The target was phosphoribosylglycinamide formyltransferase from Campylobacterales, possibly a single domain of it: MVVKKLAVLFSGSGSNLEAILQKLHGKVFGETKIEVVLTLSNKADAGGIAKAAKFGLQSVILNHKDFASREEFDAALVREIEKSGAELTVLAGFMRILTPVFTSRVRAINLHPSLLPLFKGAHA

The starting binder was a 124-residue nanobody: QVKLEESGGGSVQTGGSLRLTCAASGRTPGIKAVGWFRQAPGKEREFVSGITWDGGPLGYADSVKGRFTISRDNAKNTVDLQMNSLKPEDTAIYYCAAKVMVEDGDDDKEKDYWGQGTQVTVSS

Predicted structure:
Amino acid sequence: MVVKKLAVLFSGSGSNLEAILQKLHGKVFGETKIEVVLTLSNKADAGGIAKAAKFGLQSVILNHKDFASREEFDAALVREIEKSGAELTVLAGFMRILTPVFTSRVRAINLHPSLLPLFKGAHA
Amino acid sequence: QVKLEESGGGSVQTGGSLRLTCAASGRTPGIKAVGWFRQAPGKEREFVSGITWDGGPLGYADSVKGRFTISRDNAKNTVDLQMNSLKPEDTAIYYCAAKVMVEDGDDDKEKDYWGQGTQVTVSS
Repeated sequence: MVVKKLAVLFSGSGSNLEAILQKLHGKVFGETKIEVVLTLSNKADAGGIAKAAKFGLQSVILNHKDFASREEFDAALVREIEKSGAELTVLAGFMRILTPVFTSRVRAINLHPSLLPLFKGAHA
Repeated sequence: QVKLEESGGGSVQTGGSLRLTCAASGRTPGIKAVGWFRQAPGKEREFVSGITWDGGPLGYADSVKGRFTISRDNAKNTVDLQMNSLKPEDTAIYYCAAKVMVEDGDDDKEKDYWGQGTQVTVSS
């Protein structure tokens, strides 16, 4: 049994975060158990905080506005991710442009919803 | 910040093929996804196909499945739509659109950018 540790970063309602927690957290797939070890938001009022709490996860809040630069904020993100022991970071509606301070240090994937309902100006 | 320019449109007979190209310029590192949409005279704009900026297809409208293929050229910052077995009902203005993460004051947000469109006409 190998445990794969995830961090999930979000900025808003946390619908994708909730799906990750429901479908993956604590679940075993073959010889691998998936555990979410960090949930983190740059917004203290993000709805995803309450969603994570339902799964016993108290989210870390790092408000980007408390930092003097994108690089300082990204360094704080890296510190929290490294402290958590997460091996893969999932960006689940995380509304920040990330700098090389983050992208050179953290293995991350973007979780994208379907594009059909998301393009404004189209009836798709 | 991001400009999209469509090319490759034109007139063909039923059963013919065309290849549309969407060229992205400007601050392209922020692009998350690109989609093709089309609008026939008197109809609403509809989704045709989409692709993530890292090259994974996001889907096709049922009316074009098996006939159209979306792809991305990493070296040229282009997204192509190969259209085979064209039918008169494929006649439309085809639009490229991108979902892009952009700066907005102290926050960042997603913004949709649209190309000007390219005409595709399929004759009997």

The site combined basic loop residues (K43, K65, R70, R96), hydrophobic residues (M95, I97, L115, F119) and a strand running from A108 to L111. Both chains are numbered sequentially, without an antibody numbering scheme. All structures and changes in binding described here were computed, not measured. Each variant was compared with the template, the best design up to that point.

The first variant carried V102R and E110I in CDR3. V102 had grazed target I97, and E110 had rested against target M95. It was predicted to bind far less strongly than the template. No reliable pose emerged, so contacts could not explain the loss.

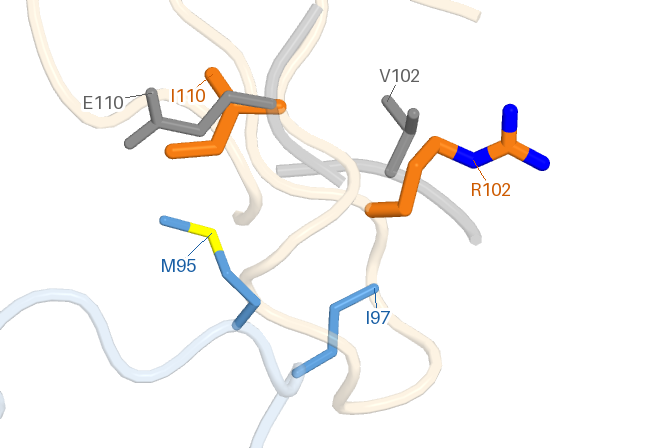
V102R and E110I overlaid on the template pose near target M95 and I97, with old side chains gray, new ones orange and target residues blue. In every panel, a dashed line is a polar contact in that particular model; the text counts only contacts that most of the models share.

Next came V34P, L58Y, A98T and D112Y. L58 had packed against target L115 and D112 against target F119, with V34 and A98 at the margins. Predicted affinity declined steeply, and the binder could not be placed with confidence. Proline may have disturbed a binder strand, but its effect was not isolated.

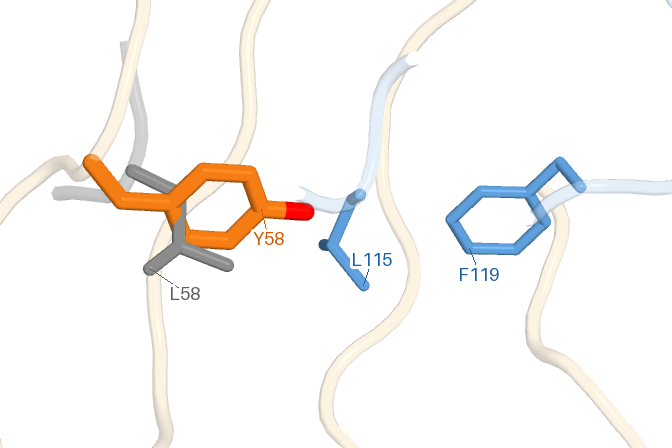
L58Y overlaid on the template pose, with target L115 and F119.

A33I and V102I enlarged residues that had only brushed target L115 and I97, respectively. Modelled binding was comparable to the template's. I33 reached target H112 and L115 while I102 stayed peripheral, suggesting that added contact alone was not enough. Neither replacement was kept.

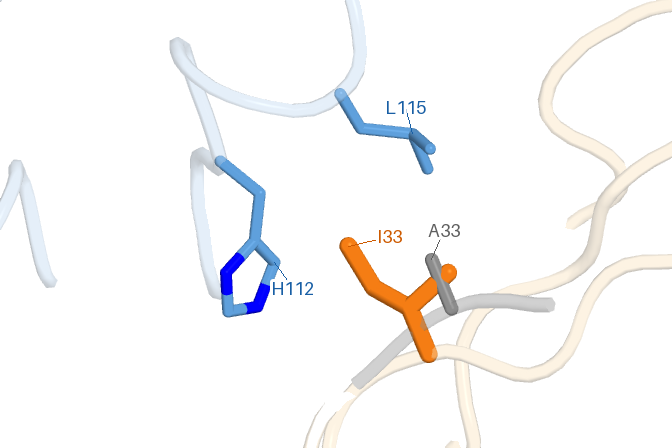
A33I beside target H112 and L115.

Another variant combined G50L, K99P, D107E and D112E. G50 had lain near target L115, K99 against L118 and D112 against F119, while D107 had formed salt bridges with target K43 and K65 and a hydrogen bond with H64. This sequence was predicted to bind much more loosely. It gave no dependable pose; crowding at position 50 or a proline-distorted CDR3 were possible causes.

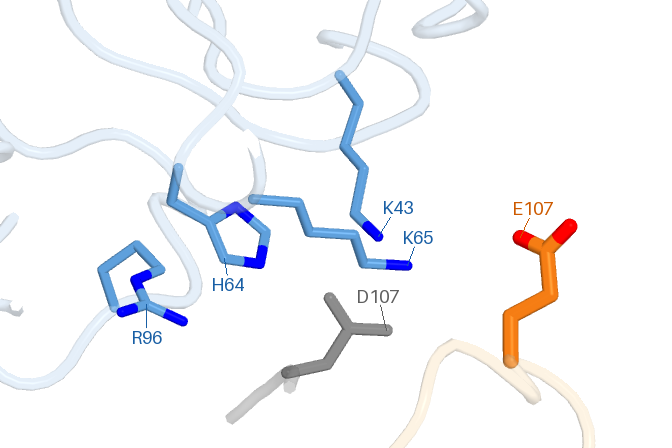
D107E overlaid on the template pose, with target K43, H64, K65 and R96.

P29L in CDR1 and D54F in CDR2 replaced residues with no lasting target contact. The prediction placed this variant above the template, and both replacements were carried forward. The pose shifted: F54 packed against target T103 and made a main-chain hydrogen bond with target N110, while L29 skimmed target I97, L98 and P100. The new CDR2 foothold probably outweighed the loss of K32's contact with target H112 and D107's salt bridge with target K65.

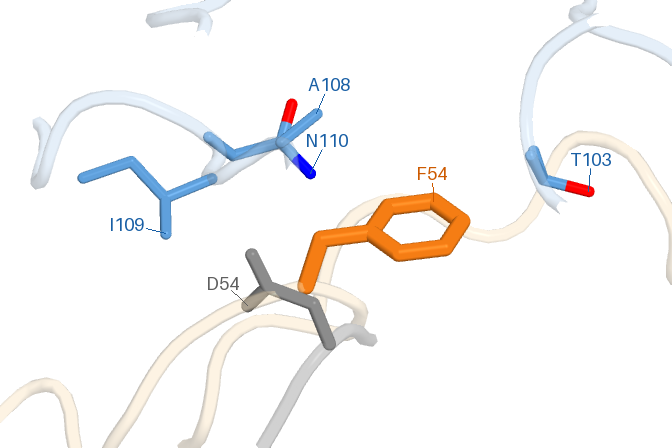
D54F near target T103, A108, I109 and N110, with the old binder overlaid on the new pose.

K32N and A33V followed in CDR1, where K32 had lightly touched target M95 and N110 and A33 had no steady partner. The pair tended to leave predicted binding alone and was not kept. N32 only grazed target N110, and V33 target F119. New packing by binder R45 and D112 brought no evident benefit.

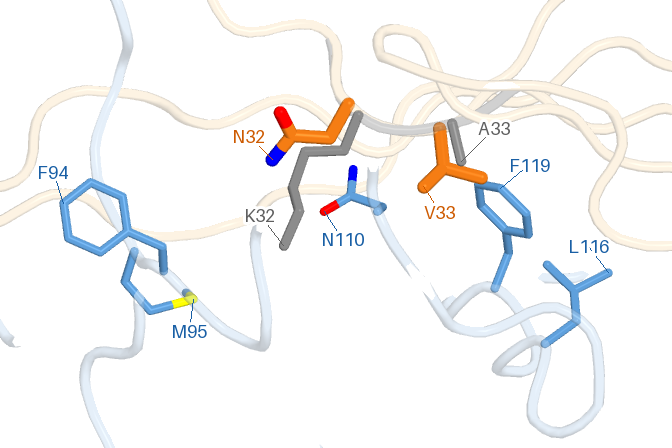
K32N and A33V with target F94, M95, N110, L116 and F119.

F54N and P57V altered CDR2, where F54 had engaged target T103 and N110 and P57 had made no steady contact. In the model, the variant bound less strongly than the template. Neither new residue held the target, and D107's restored salt bridge with target K65 did not compensate. Loss of the aromatic ring was the likely cause.

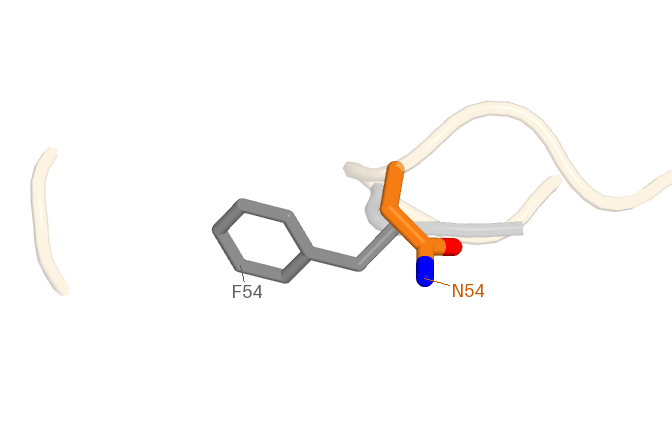
F54N, with the old binder overlaid on the new pose and no target residue near enough to draw.

The next replacements were A33V, P57I, L58E and E103P. A33 and P57 had lacked steady contacts, L58 had skirted target H112, P113 and L115, and E103 had formed a salt bridge with target R70. Predicted affinity improved, and this variant became the template. V33, I57 and P103 packed against target L115, I109 and I97, respectively; E58 remained marginal, and F54 gained packing against target L91 and N110. Broader hydrophobic contact apparently repaid the lost salt bridge, although no single replacement could be credited.

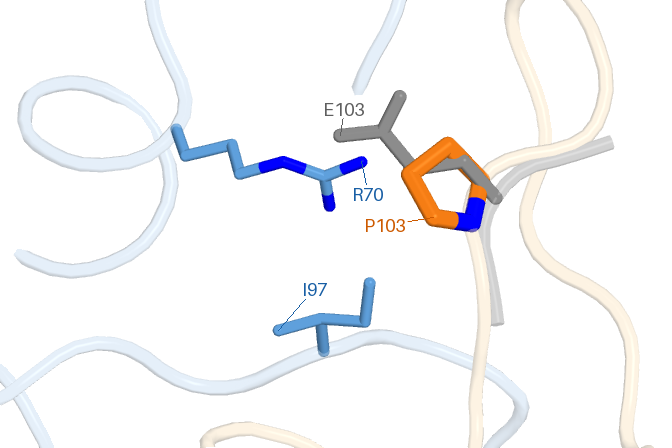
E103P beside target R70 and I97.

F54N was then paired with the reversion P103E. F54 had nestled among target L91, T103, I109 and N110, and P103 had lain against target I97. Modelled binding was greatly reduced. E103 recovered its salt bridge with target R70, but N54 merely brushed target A108 and N110. A small polar amide seemed a poor substitute for a ring on this largely hydrophobic patch.

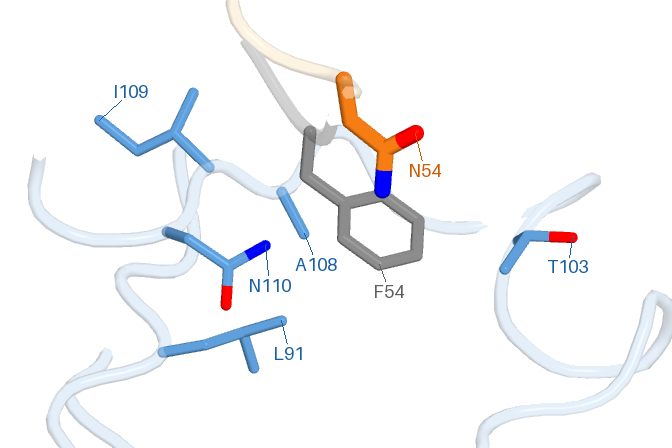
F54N with target L91, T103, A108, I109 and N110.

D106Q and D112L removed acids from CDR3. D106 had made backbone hydrogen bonds with target H64 and R96 and packed against K65; D112 had scarcely reached target L118. The sequence was predicted to bind about as tightly as the template, which was retained. Q106 kept the H64 and K65 contacts, and L112 met target F119 and A122. Neither charge appeared essential, though opposing effects could have cancelled.

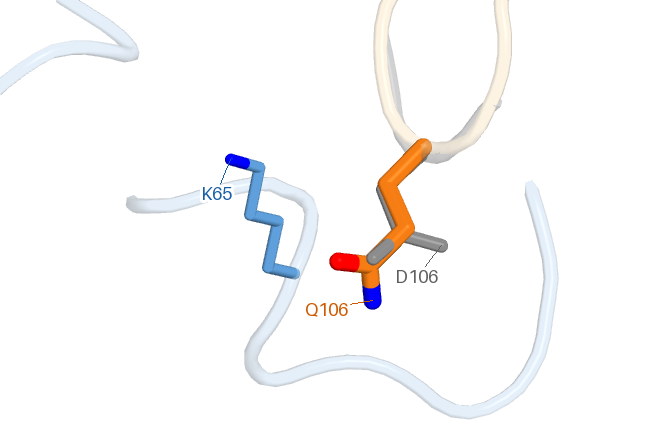
D106Q beside target K65.

L29G, T52W, W53G and D107N spanned all three CDRs. L29 had packed against target I97 and T52 against target N110, W53 had no steady partner, and D107 had bonded with target K43 and H64. The calculation placed the variant far below the template, without a trustworthy pose. Lost charge pairing or excess bulk at position 52 might have contributed.

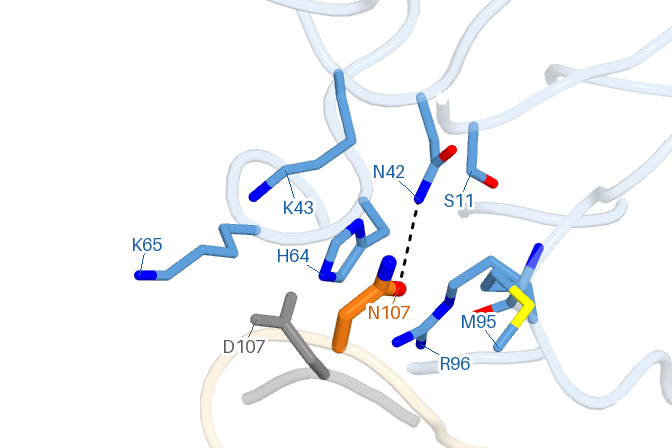
D107N with target residues including K43, H64, K65 and R96.

L29F and D108N both changed neighbours of target I97. L29 had leaned on it, while D108 had hydrogen-bonded to its backbone and formed salt bridges with target R70 and R96. The pair sharply worsened predicted binding and left the pose uncertain. Neutral asparagine cannot form salt bridges, a plausible explanation, although the larger F29 may also have interfered.

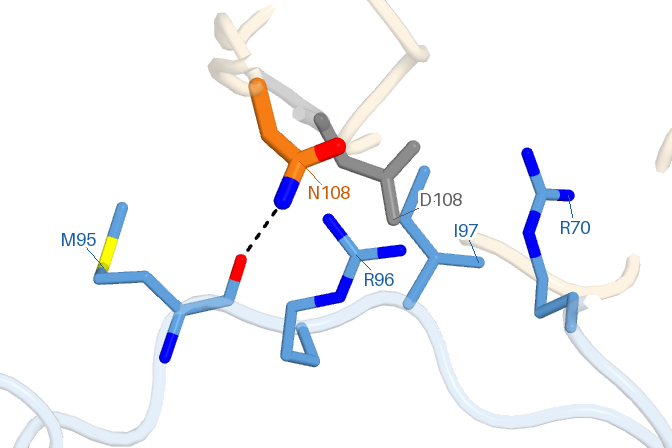
D108N with target R70, M95, R96 and I97.

K32N returned alongside E110F. Both old residues had lightly touched target M95, and K32 also target N110. The variant was expected to bind more strongly than the template, and both replacements were adopted. N32 now hydrogen-bonded with target N110, F110 packed against target M95, and binder M101 gained contact with target R96. Aromatic rings pack well against methionine, and amides pair readily with each other. Since K32N had brought no gain in its earlier setting, the benefit may have depended on F110 or on the changed template.

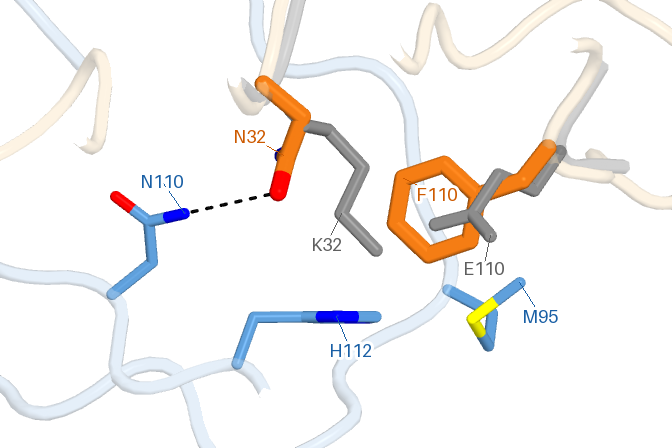
K32N and E110F with target M95, N110 and H112.

G30L and G50A added side chains where glycines had just grazed target I97 and L115, respectively. Predicted affinity fell steeply. L30 packed against target I97, but L29 lost that contact and A50 found no steady partner. Target N110 also lost its backbone hydrogen bond with binder N32 and its packing with T52. The added bulk probably displaced the loops.

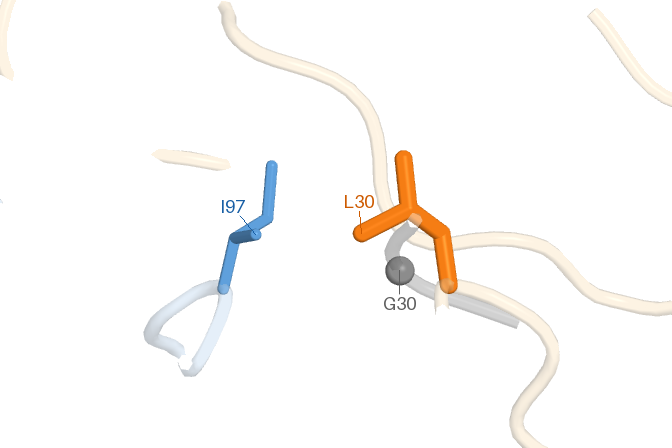
G30L beside target I97.

G30I was combined with F54N. G30 had sat at the edge of target I97, and F54 had packed against target L91, T103, I109 and N110. Modelled binding was far weaker than the template's. I30 met target I97 and L98, but N54 hardly touched the target, and the same L29, N32 and T52 contacts disappeared. That repeated pattern suggested that a bulky residue at position 30 gained contact at its neighbours' expense.

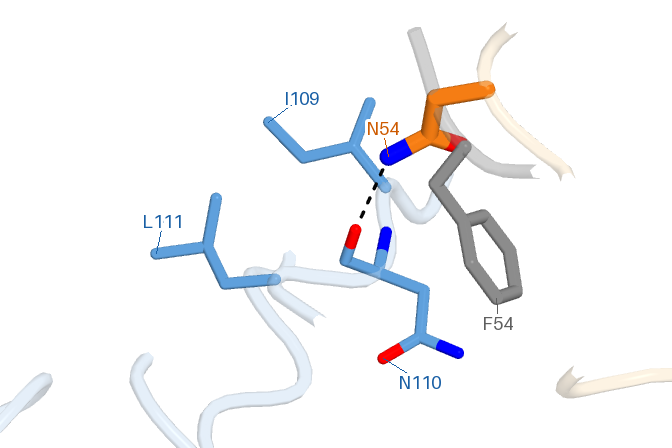
F54N near target I109, N110 and L111, with the old binder overlaid on the new pose.

The best design carried P29L, K32N, A33V, D54F, P57I, L58E, E103P and E110F. Its interface was modelled with confidence, and it was predicted to bind far better than the starting nanobody. Its sequence was: QVKLEESGGGSVQTGGSLRLTCAASGRTLGINVVGWFRQAPGKEREFVSGITWFGGIEGYADSVKGRFTISRDNAKNTVDLQMNSLKPEDTAIYYCAAKVMVPDGDDDKFKDYWGQGTQVTVSS

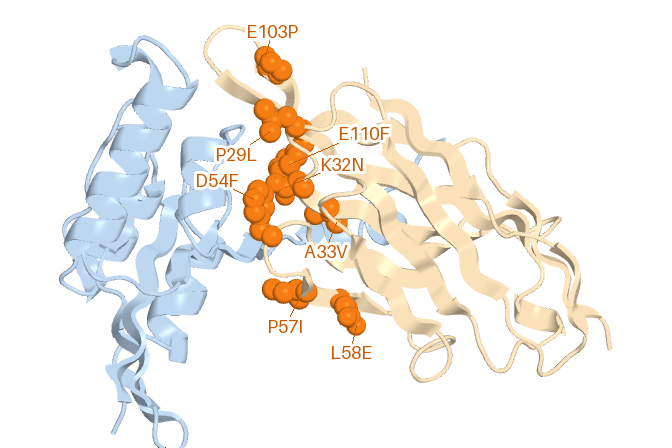
The final complex, with the target pale blue, the binder pale orange and side chains that differ from the start as orange spheres.

Against this target, the predictions favored an aromatic residue at binder position 54, set among target L91, T103 and I109, with I57 alongside and the small polar N32 and T52 at target N110. They also favored hydrophobic side chains at binder positions 29, 101, 103 and 110 around target M95 and I97, and at position 33 against target L115. Binder aspartates 107 and 108 supplied the charge pairing with target K43, R70 and R96, whereas the acids at 103, 106 and 112 appeared dispensable. The predictions disfavored variants that put asparagine at 54, neutralized 107 or 108, or enlarged glycine 30 or 50. Because every variant carried several replacements, each of these preferences remained an inference.